# Recognition of a VapC family toxin by a nanobody

The site considered here, on a type II toxin-antitoxin system VapC family toxin from an Omnitrophica bacterium, posed a problem of mixed chemistry. Its helices displayed aliphatic and aromatic side chains close to charged ones, and its loops offered exposed backbone. A nanobody had to cover the nonpolar surface while finding partners for the polar groups it shielded from water. All structures and effects on binding below were computed predictions, not measurements.

Target sequence: MGIFEMNGYLLDTHIRIWYLYGSDRITEQTKTIMESTSSDCWISPISVREIGVLTMKGKITLESDLRDWVERTLSILPLRIAPLNLEISIRSCEIDLATGDPADHIILATAEVLDLHLITADQALLEQKYVKALF

Starting nanobody: QVQLQESGGGLVQAGGSLRLSCAASGTTISSYVMGWYRQAPGKQREWVAGISSRGRAGYADFVKGRFTISRDNAKNTVFLQMNSLKPEDTAVYYCNRLRLYVNGKPIPWGKGTQVTVSS

Predicted complex (target, then binder):
């Protein structure tokens, strides 16, 4: 691995929710990475879609519509938005991941194609060997 | 019991400044993303500014460059410095955590603090 080069971080959906909610599940190390101006933090558009789906299912509650909530939270904690391009789409179908969740496949492929470390609490994503994953 | 107490409002001429404070009791707010909101008569409460647990701030477009949100976690307090005030800033101002929750109850709104900006 390119051991001296700094890699950026792709945040999975739950990491961003837990941080914004103030959950004690998120570690101090992860908070430091997310708030550091020297960290290169990214989110996939599929994670925004997942937040919308969780809201429709009643699993989380947003006190504004999704567009306003996304704009508000990005204003406080800016993230780079990863592309959802052809290469990532194809690669998401090629990777072998224990979960059948399409969002996880896209998130993992995004991290691999963009050479990002993955921040996640999802065990399947932590155990895969395609990218460095941490929590 | 959890309470939020806003203070620092008042009557000020256009172009003036005010500094609002929000003191929390009954809970520690240091881990929360905190925000300021405002509500003018006949309007819905709207988000003004937010601040992360470690001090990163974001602002609504209508206050950008004029307002500064800050926090003092040791005092369990959030602040809003308002400069270059305009008559359209007239509203009751409230603080609260960022309005997102998972199976929880939101922190009750405080009484707010009135800001009145005369032309």
């Amino acid at each position: 691995m390119g051991i001296f080069e700094m890699n950026g971080y792709l945040l999975d959906t739950h990491i961003r929710i837990w941080y914004l909610y103030g959950s004690d599940r998120i570690t101090e190390q992860t908070k430091t990475i997310m708030e550091s101006t020297s960290s290169d933090c990214w989110i996939s558009p599929i994670s925004v879609r997942e937040i919308g789906v969780l809201t429709m299912k009643g699993k989380i509650t947003l006190e504004s519509d999704l567009r306003d909530w996304v704009e508000r939270t990005l204003s406080i904690l800016p993230l780079r938005i990863a592309p959802l391009n052809l290469e990532i789409s194809i690669r998401s179908c090629e990777i072998d991941l224990a979960t059948g969740d399409p969002a996880d496949h896209i998130i993992l492929a995004t991290a691999e194609v963009l050479d990002l470390h993955l921040i996640t609490a999802d065990q399947a994503l932590l155990e895969q060997k395609y990218v460095k994953a941490l929590f | 019991q959890v309470q939020l107490q806003e203070s620092g409002g008042g009557l000020v001429q256009a172009g003036g400044s005010l500094r609002l404070s929000c003191a929390a009791s009954g809970t520690t707010i240091s881990s929360y993303v905190m925000g300021w909101y405002r509500q003018a008569p006949g309007k819905q409460r709207e988000w003004v500014a937010g601040i992360s647990s470690r001090g990163r701030a974001g602002y609504a477009d209508f206050v950008k460059g004029r307002f500064t949100i800050s926090r003092d976690n040791a005092k369990n307090t959030v602040f809003l410095q308002m400069n270059s005030l305009k008559p359209e800033d007239t509203a009751v101002y409230y603080c609260n955590r960022l309005r997102l929750y998972v199976n929880g109850k939101p922190i009750p709104w405080g009484k707010g603090t009135q800001v009145t900006v005369s032309s």

Residues are numbered sequentially along each chain, without an antibody numbering scheme. In the starting model, the binder's CDR2 loop faced target E28, E35 and L77, while its CDR3 loop lay against target L20, Y21 and the stretch from I60 to E63. Binder V33 in CDR1 and W47 in the framework both rested on target I76. Each round mutated the best design so far.

Round 1. After V to Y at position 33 in CDR1, with I to Y at 51 and A to W at 57 in CDR2, the predicted affinity was far lower. Binder V33 had rested on target L20 and I76, and the other two residues had only grazed the helix bearing I76. The variant could not be placed reliably, perhaps because three aromatic rings needed more room than was available.

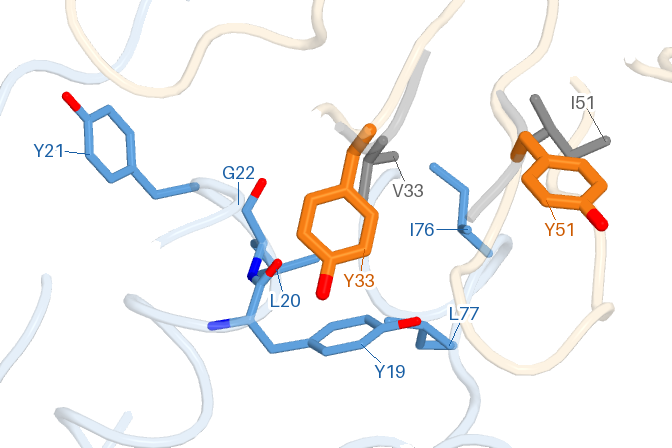
V to Y at 33 and I to Y at 51, overlaid on the earlier pose near target L20, I76 and L77, with old side chains gray, new ones orange and target residues blue. Here and below, any dashes link polar atoms that lie close in one sampled model; the text goes by what most predictions agree on, which may be fewer bonds.

Round 2. Versus the best design so far, the variant with S to D at position 31 in CDR1, S to G at 52 in CDR2 and L to I at 100 in CDR3 was predicted to be the weaker binder. Binder D31 gained a salt bridge to target K31, and I100 kept the leucine's nonpolar partners. G52 gave up a hydrogen bond to target E35 and packing on L77, although nearby binder backbone picked up E35. These mixed changes did not clearly explain the decline.

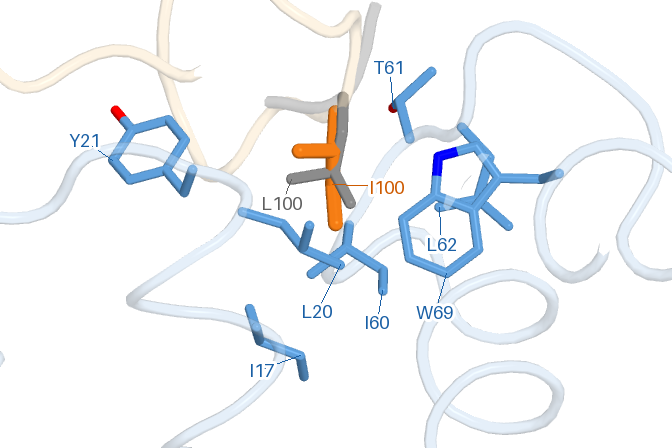
L to I at 100, beside target L20, Y21, L62 and W69.

Round 3. Per the model, R to N at position 54, G to F at 58 and Y to R at 59 in CDR2, with Y to A at 101 in CDR3, probably impaired recognition severely. No dependable pose emerged. Binder R54 had formed a salt bridge with target E28, which a short, neutral asparagine could not reproduce, and Y101 had lain on target T61 and E63. Either loss may have mattered.

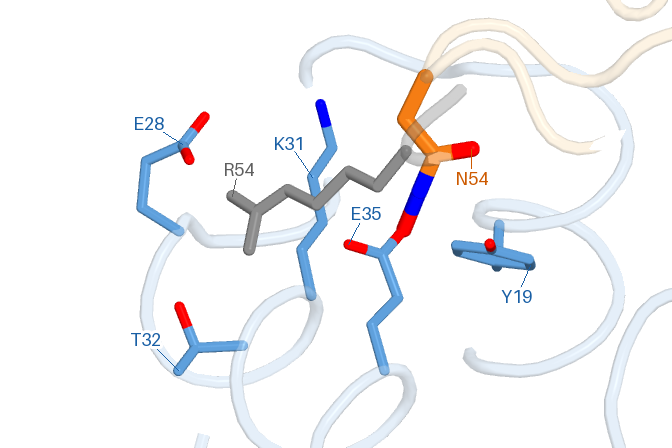
R to N at 54, near target E28, K31, T32 and E35.

Round 4. On this prediction, S to P at position 53, R to L at 54, L to P at 98 and R to G at 99 would have made binding much weaker. Binder P53 reached target Y19, but L54 lost the salt bridge to target E28. In CDR3, P98 left target L20, and position 99 lost both its salt bridge and its backbone pairing with target E63. Polar anchors thus disappeared from both loops at once.

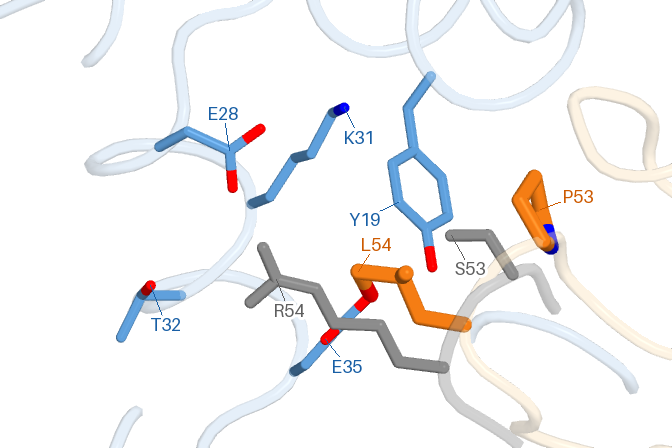
R to L at 54 and S to P at 53, near target Y19, E28 and E35.

Round 5. After R to H at position 99 alone, the computed affinity was about the same, and the mutation was not kept. Histidine lost the salt bridge to target E63 but preserved the backbone pairing, while binder framework residue Y37 gained a hydrogen bond to E63. The positive charge therefore seemed dispensable.

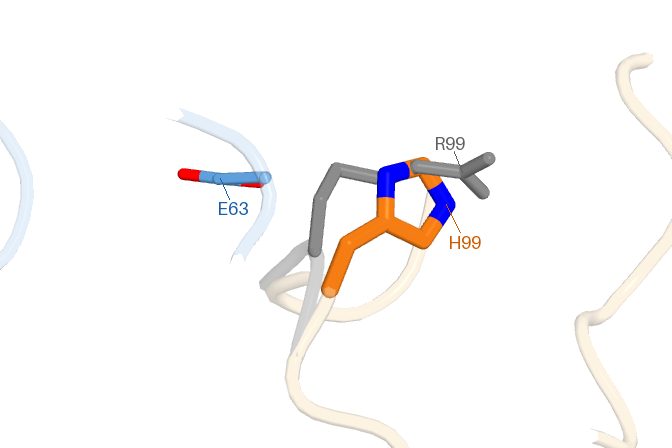
R to H at 99, beside target E63.

Round 6. Versus the best design so far, the variant with G to D at position 55, Y to D at 59 and L to F at 98 was predicted to be much the weaker binder. Its placement was uncertain. Binder G55 had sat near target E35, where an added carboxylate might be repelled. Y59 had bonded through its backbone to target S75, and L98 had touched target L20, where a ring may have fitted poorly.

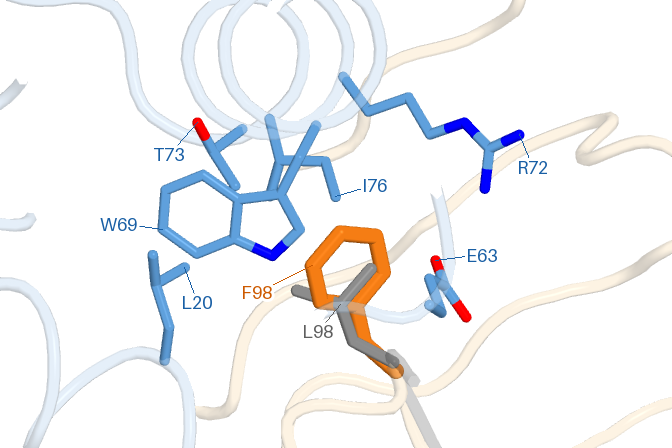
L to F at 98, among target L20, W69, R72 and I76.

Round 7. Per the model, S to D at position 52, Y to Q at 59, R to T at 97 and L to K at 100 probably impaired recognition greatly. No credible complex was found. Aspartate replaced a hydrogen-bond partner of target E35, and threonine shortened the CDR3 residue that had reached the backbone of target Y21. Lysine put a charge where leucine had nestled among target Y21, L62 and W69. Each was a plausible liability.

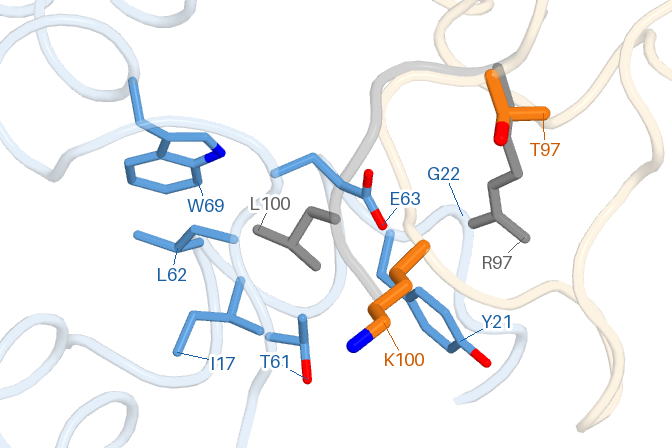
L to K at 100 and R to T at 97, overlaid on the earlier pose near target Y21, L62 and W69.

Round 8. On this prediction, L to V at position 98 alone would have made binding far weaker. The leucine had lain against target L20, and with valine the model settled on no reliable pose. Shorter reach may have mattered in this version of the loop, but the contacts hardly explained so large an effect.

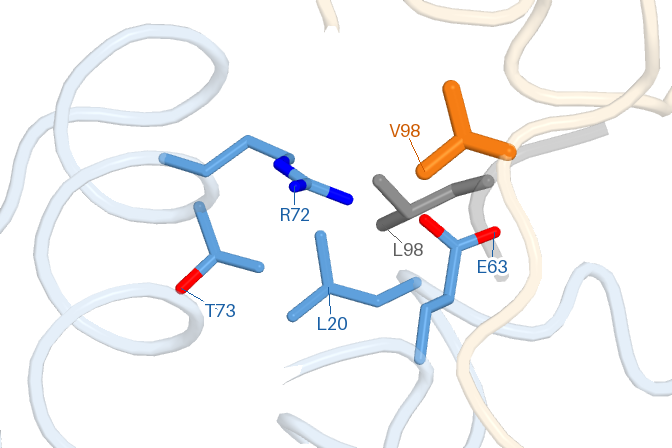
L to V at 98, near target L20, E63, R72 and T73.

Round 9. After S to N at position 31, L to V at 98 and R to G at 99, the predicted affinity was higher, and this became the best design so far. Binder N31 packed on target G22 and hydrogen-bonded to D24, where serine had made little contact. V98 now lay on target R72 and I76. G99 kept the backbone pairing with target E63 and added a hydrogen bond to W69, while binder L100 reached target I17. Glycine's flexibility may have let the loop accommodate the valine, but the asparagine's share could not be separated.

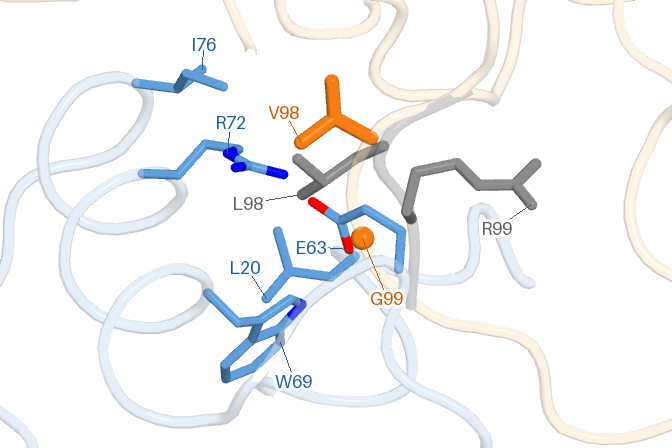
R to G at 99 and L to V at 98, with the old binder overlaid on the new pose near target E63, W69, R72 and I76.

Round 10. Versus the best design so far, the variant with Y to N at position 32, A to I at 57 and G to P at 99 was predicted to bind far more weakly. It had no trustworthy pose. Binder Y32 and A57 had been at the margins of the interface, whereas G99 had bonded through its backbone to target E63 and W69. Proline, which is rigid and lacks an amide hydrogen, was the likeliest cause.

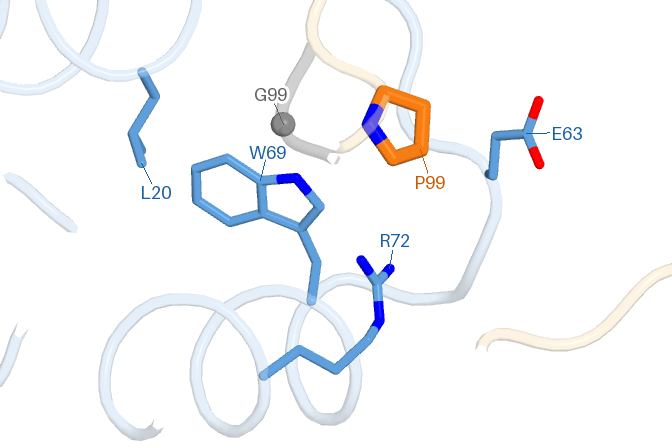
G to P at 99, near target E63, W69 and R72.

Round 11. Per the model, I to Y at position 51, R to N at 54, R to Y at 97 and V to F at 102 probably impaired recognition badly. The binder could not be positioned with confidence. The arginine paired with target E28 was gone again, and rings at 97 and 102 may have crowded target Y21, which both original residues had touched.

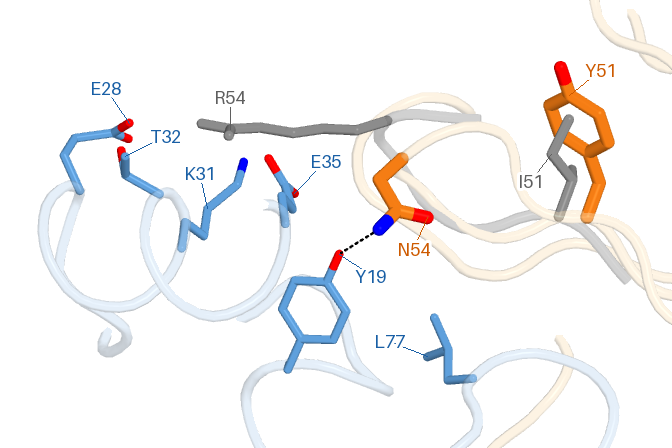
R to N at 54 and I to Y at 51, near target Y19, E28, E35 and L77.

Round 12. On this prediction, S to Y at position 52, R to N at 56 and G to M at 99 would have made binding much weaker. Again the pose was unresolved. Binder S52 and R56 had both contacted target E35 and L77, where tyrosine may have been too large and asparagine too short. Methionine might also have constrained the CDR3 backbone next to target E63.

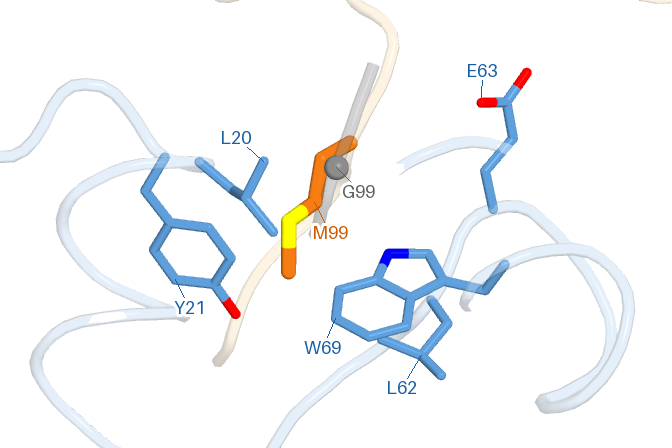
G to M at 99, near target L62, E63 and W69.

Round 13. After S to A at position 52 alone, the predicted affinity was essentially unchanged, and the best design so far stood. Alanine lost the hydrogen bond to target E35 but still touched L77, while binder R56 moved from target E35 to P78. A small side chain apparently sufficed, with or without a hydroxyl.

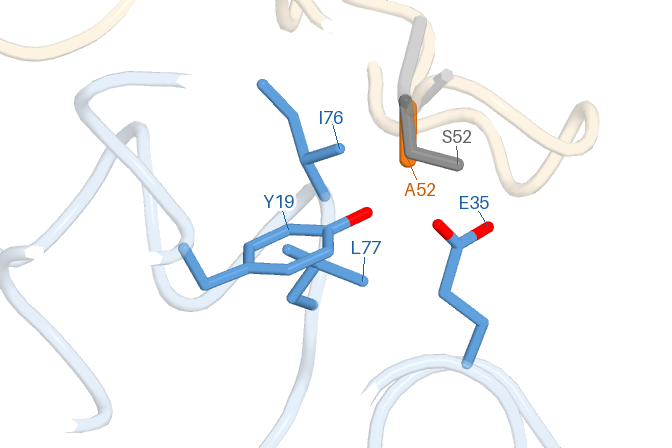
S to A at 52, near target Y19, E35, I76 and L77.

Round 14. Versus the best design so far, the variant with S to A at position 52 and, in CDR3, V to L at 102, N to E at 103 and K to E at 105 was predicted to be the stronger binder. All four were carried forward. Binder N103 had lacked a steady partner, but E103 packed on target G58 and K59 and joined K59 through both a salt bridge and backbone pairing. L102 stayed on target Y21, which E105 only brushed. Since A52 alone had been neutral, the gain probably came from CDR3, most plausibly from E103.

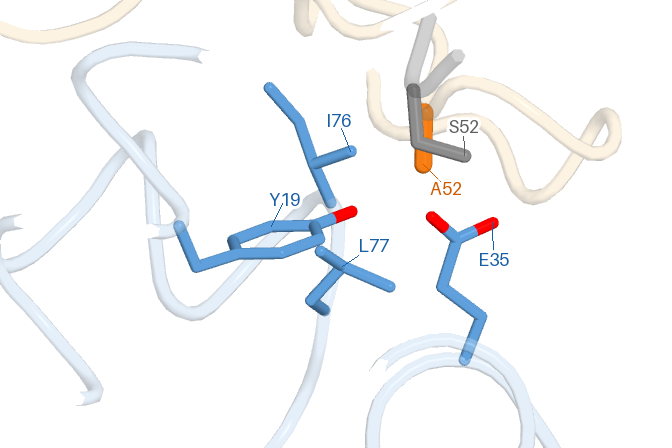
S to A at 52, with target E35 and L77 among the surrounding residues.

Round 15. Per the model, L to K at position 100 alone probably impaired recognition sharply. Leucine had sat among target I17, L20, Y21 and L62, whereas lysine made only glancing contact with target T61 and E63. Binder N31 also lost its hold on target G22 and D24. Burying a charge is costly, which likely explained why lysine left this nonpolar patch unfilled.

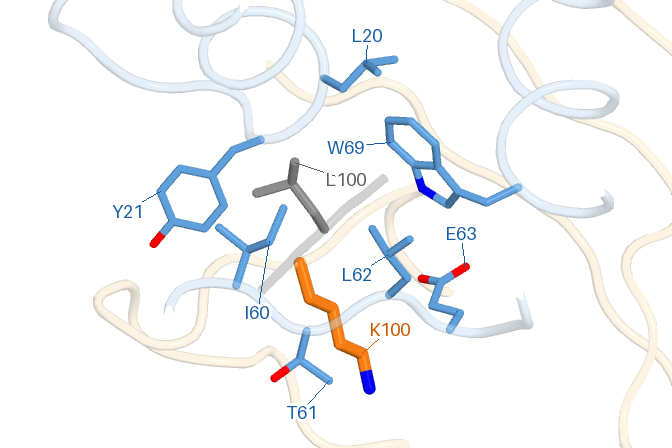
L to K at 100, near target L20, Y21, L62 and E63.

Round 16. On this prediction, R to K at position 97 would have made binding stronger, and the mutation was adopted. Like arginine, lysine packed on target Y21 and hydrogen-bonded to its backbone. The differences lay elsewhere: binder L100 gained a backbone pairing with target L20, though it left L62, and binder Y37 packed on target E63. The slimmer cation may have let CDR3 seat better.

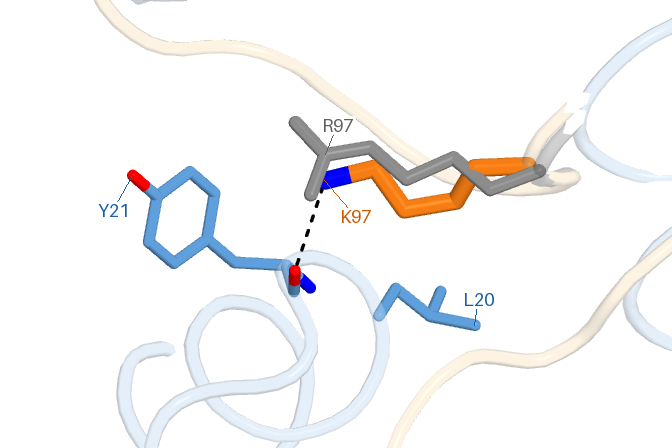
R to K at 97, beside target L20 and Y21.

Round 17. After R to L at position 54, K to R at 97 and V to L at 98, the computed affinity was lower. Binder L54 packed on target K31 and E35 but lost the salt bridge to E28 and the hydrogen bond to T32. L98 kept target I76 but not R72. With arginine back at 97, the backbone pairing of binder L100 with target L20 vanished, consistent with the preceding round.

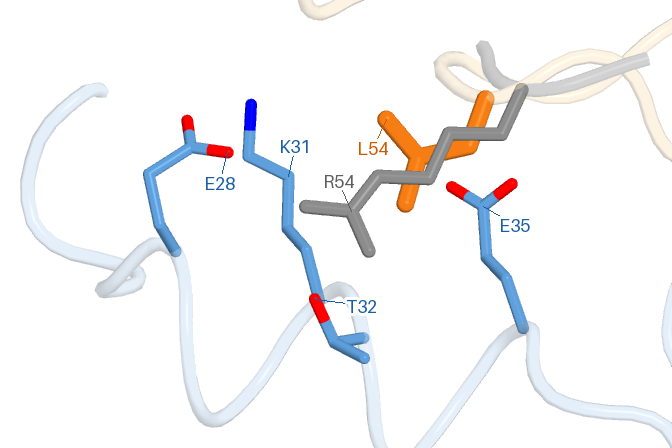
R to L at 54, near target E28, K31, T32 and E35.

Round 18. Versus the best design so far, the variant with N to D at position 31, R to V at 56 and Y to S at 101 was predicted to be a far weaker binder. Binder D31 formed a salt bridge with target K31 but lost G22 and D24, possibly through repulsion by the latter. V56 kept target L77 and traded T37 for E35. S101 retained the backbone pairing with target T61, but binder L100 lost its own with target L20. No single change clearly accounted for the size of the drop.

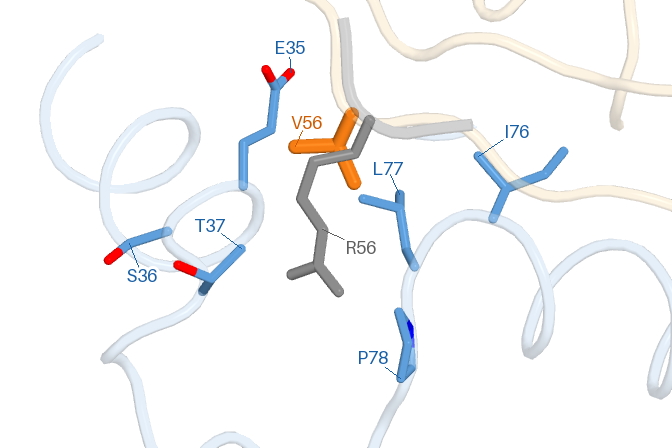
R to V at 56, near target E35, T37, L77 and P78.

The best design overall came from round 16. It had a confidently modelled interface and was predicted to bind far better than the starting nanobody, from which it differed by N31, A52, K97, V98, G99, L102, E103 and E105.

Final nanobody: QVQLQESGGGLVQAGGSLRLSCAASGTTISNYVMGWYRQAPGKQREWVAGIASRGRAGYADFVKGRFTISRDNAKNTVFLQMNSLKPEDTAVYYCNKVGLYLEGEPIPWGKGTQVTVSS

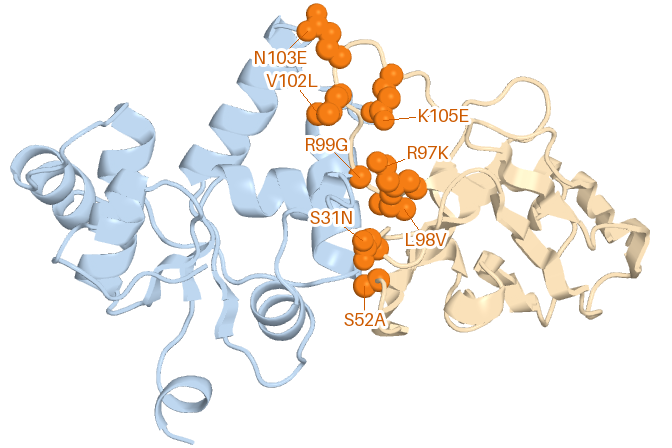
The whole final complex, with the target pale blue, the binder pale orange and the side chains that differ from the start as orange spheres.

The predictions favored a binder centered on CDR3, with leucine at 100 against target I17, L20, Y21 and I60, and lysine rather than arginine at 97 to reach the backbone of target Y21. Valine at 98, lying on target R72 and I76 as framework W47 did, was favored only alongside G99 and N31. The binder's backbone mattered too, bonding from positions 99, 100, 101 and 103 to target W69, L20, T61 and K59, respectively.

Around this core, the favored design matched polar partners: binder R54 with target E28, E103 with target K59, and N31 with target D24, although none was tested alone. Position 52 accepted a small residue, serine or alanine, against target L77.

The predictions argued most directly against lysine at 100, and against shortening L98 with no accompanying change. Less certainly, because these came in combinations, they disfavored replacing R54, adding prolines at 98 or 99, placing acids near target D24 or E35, and introducing bulky rings near target I76 or Y21.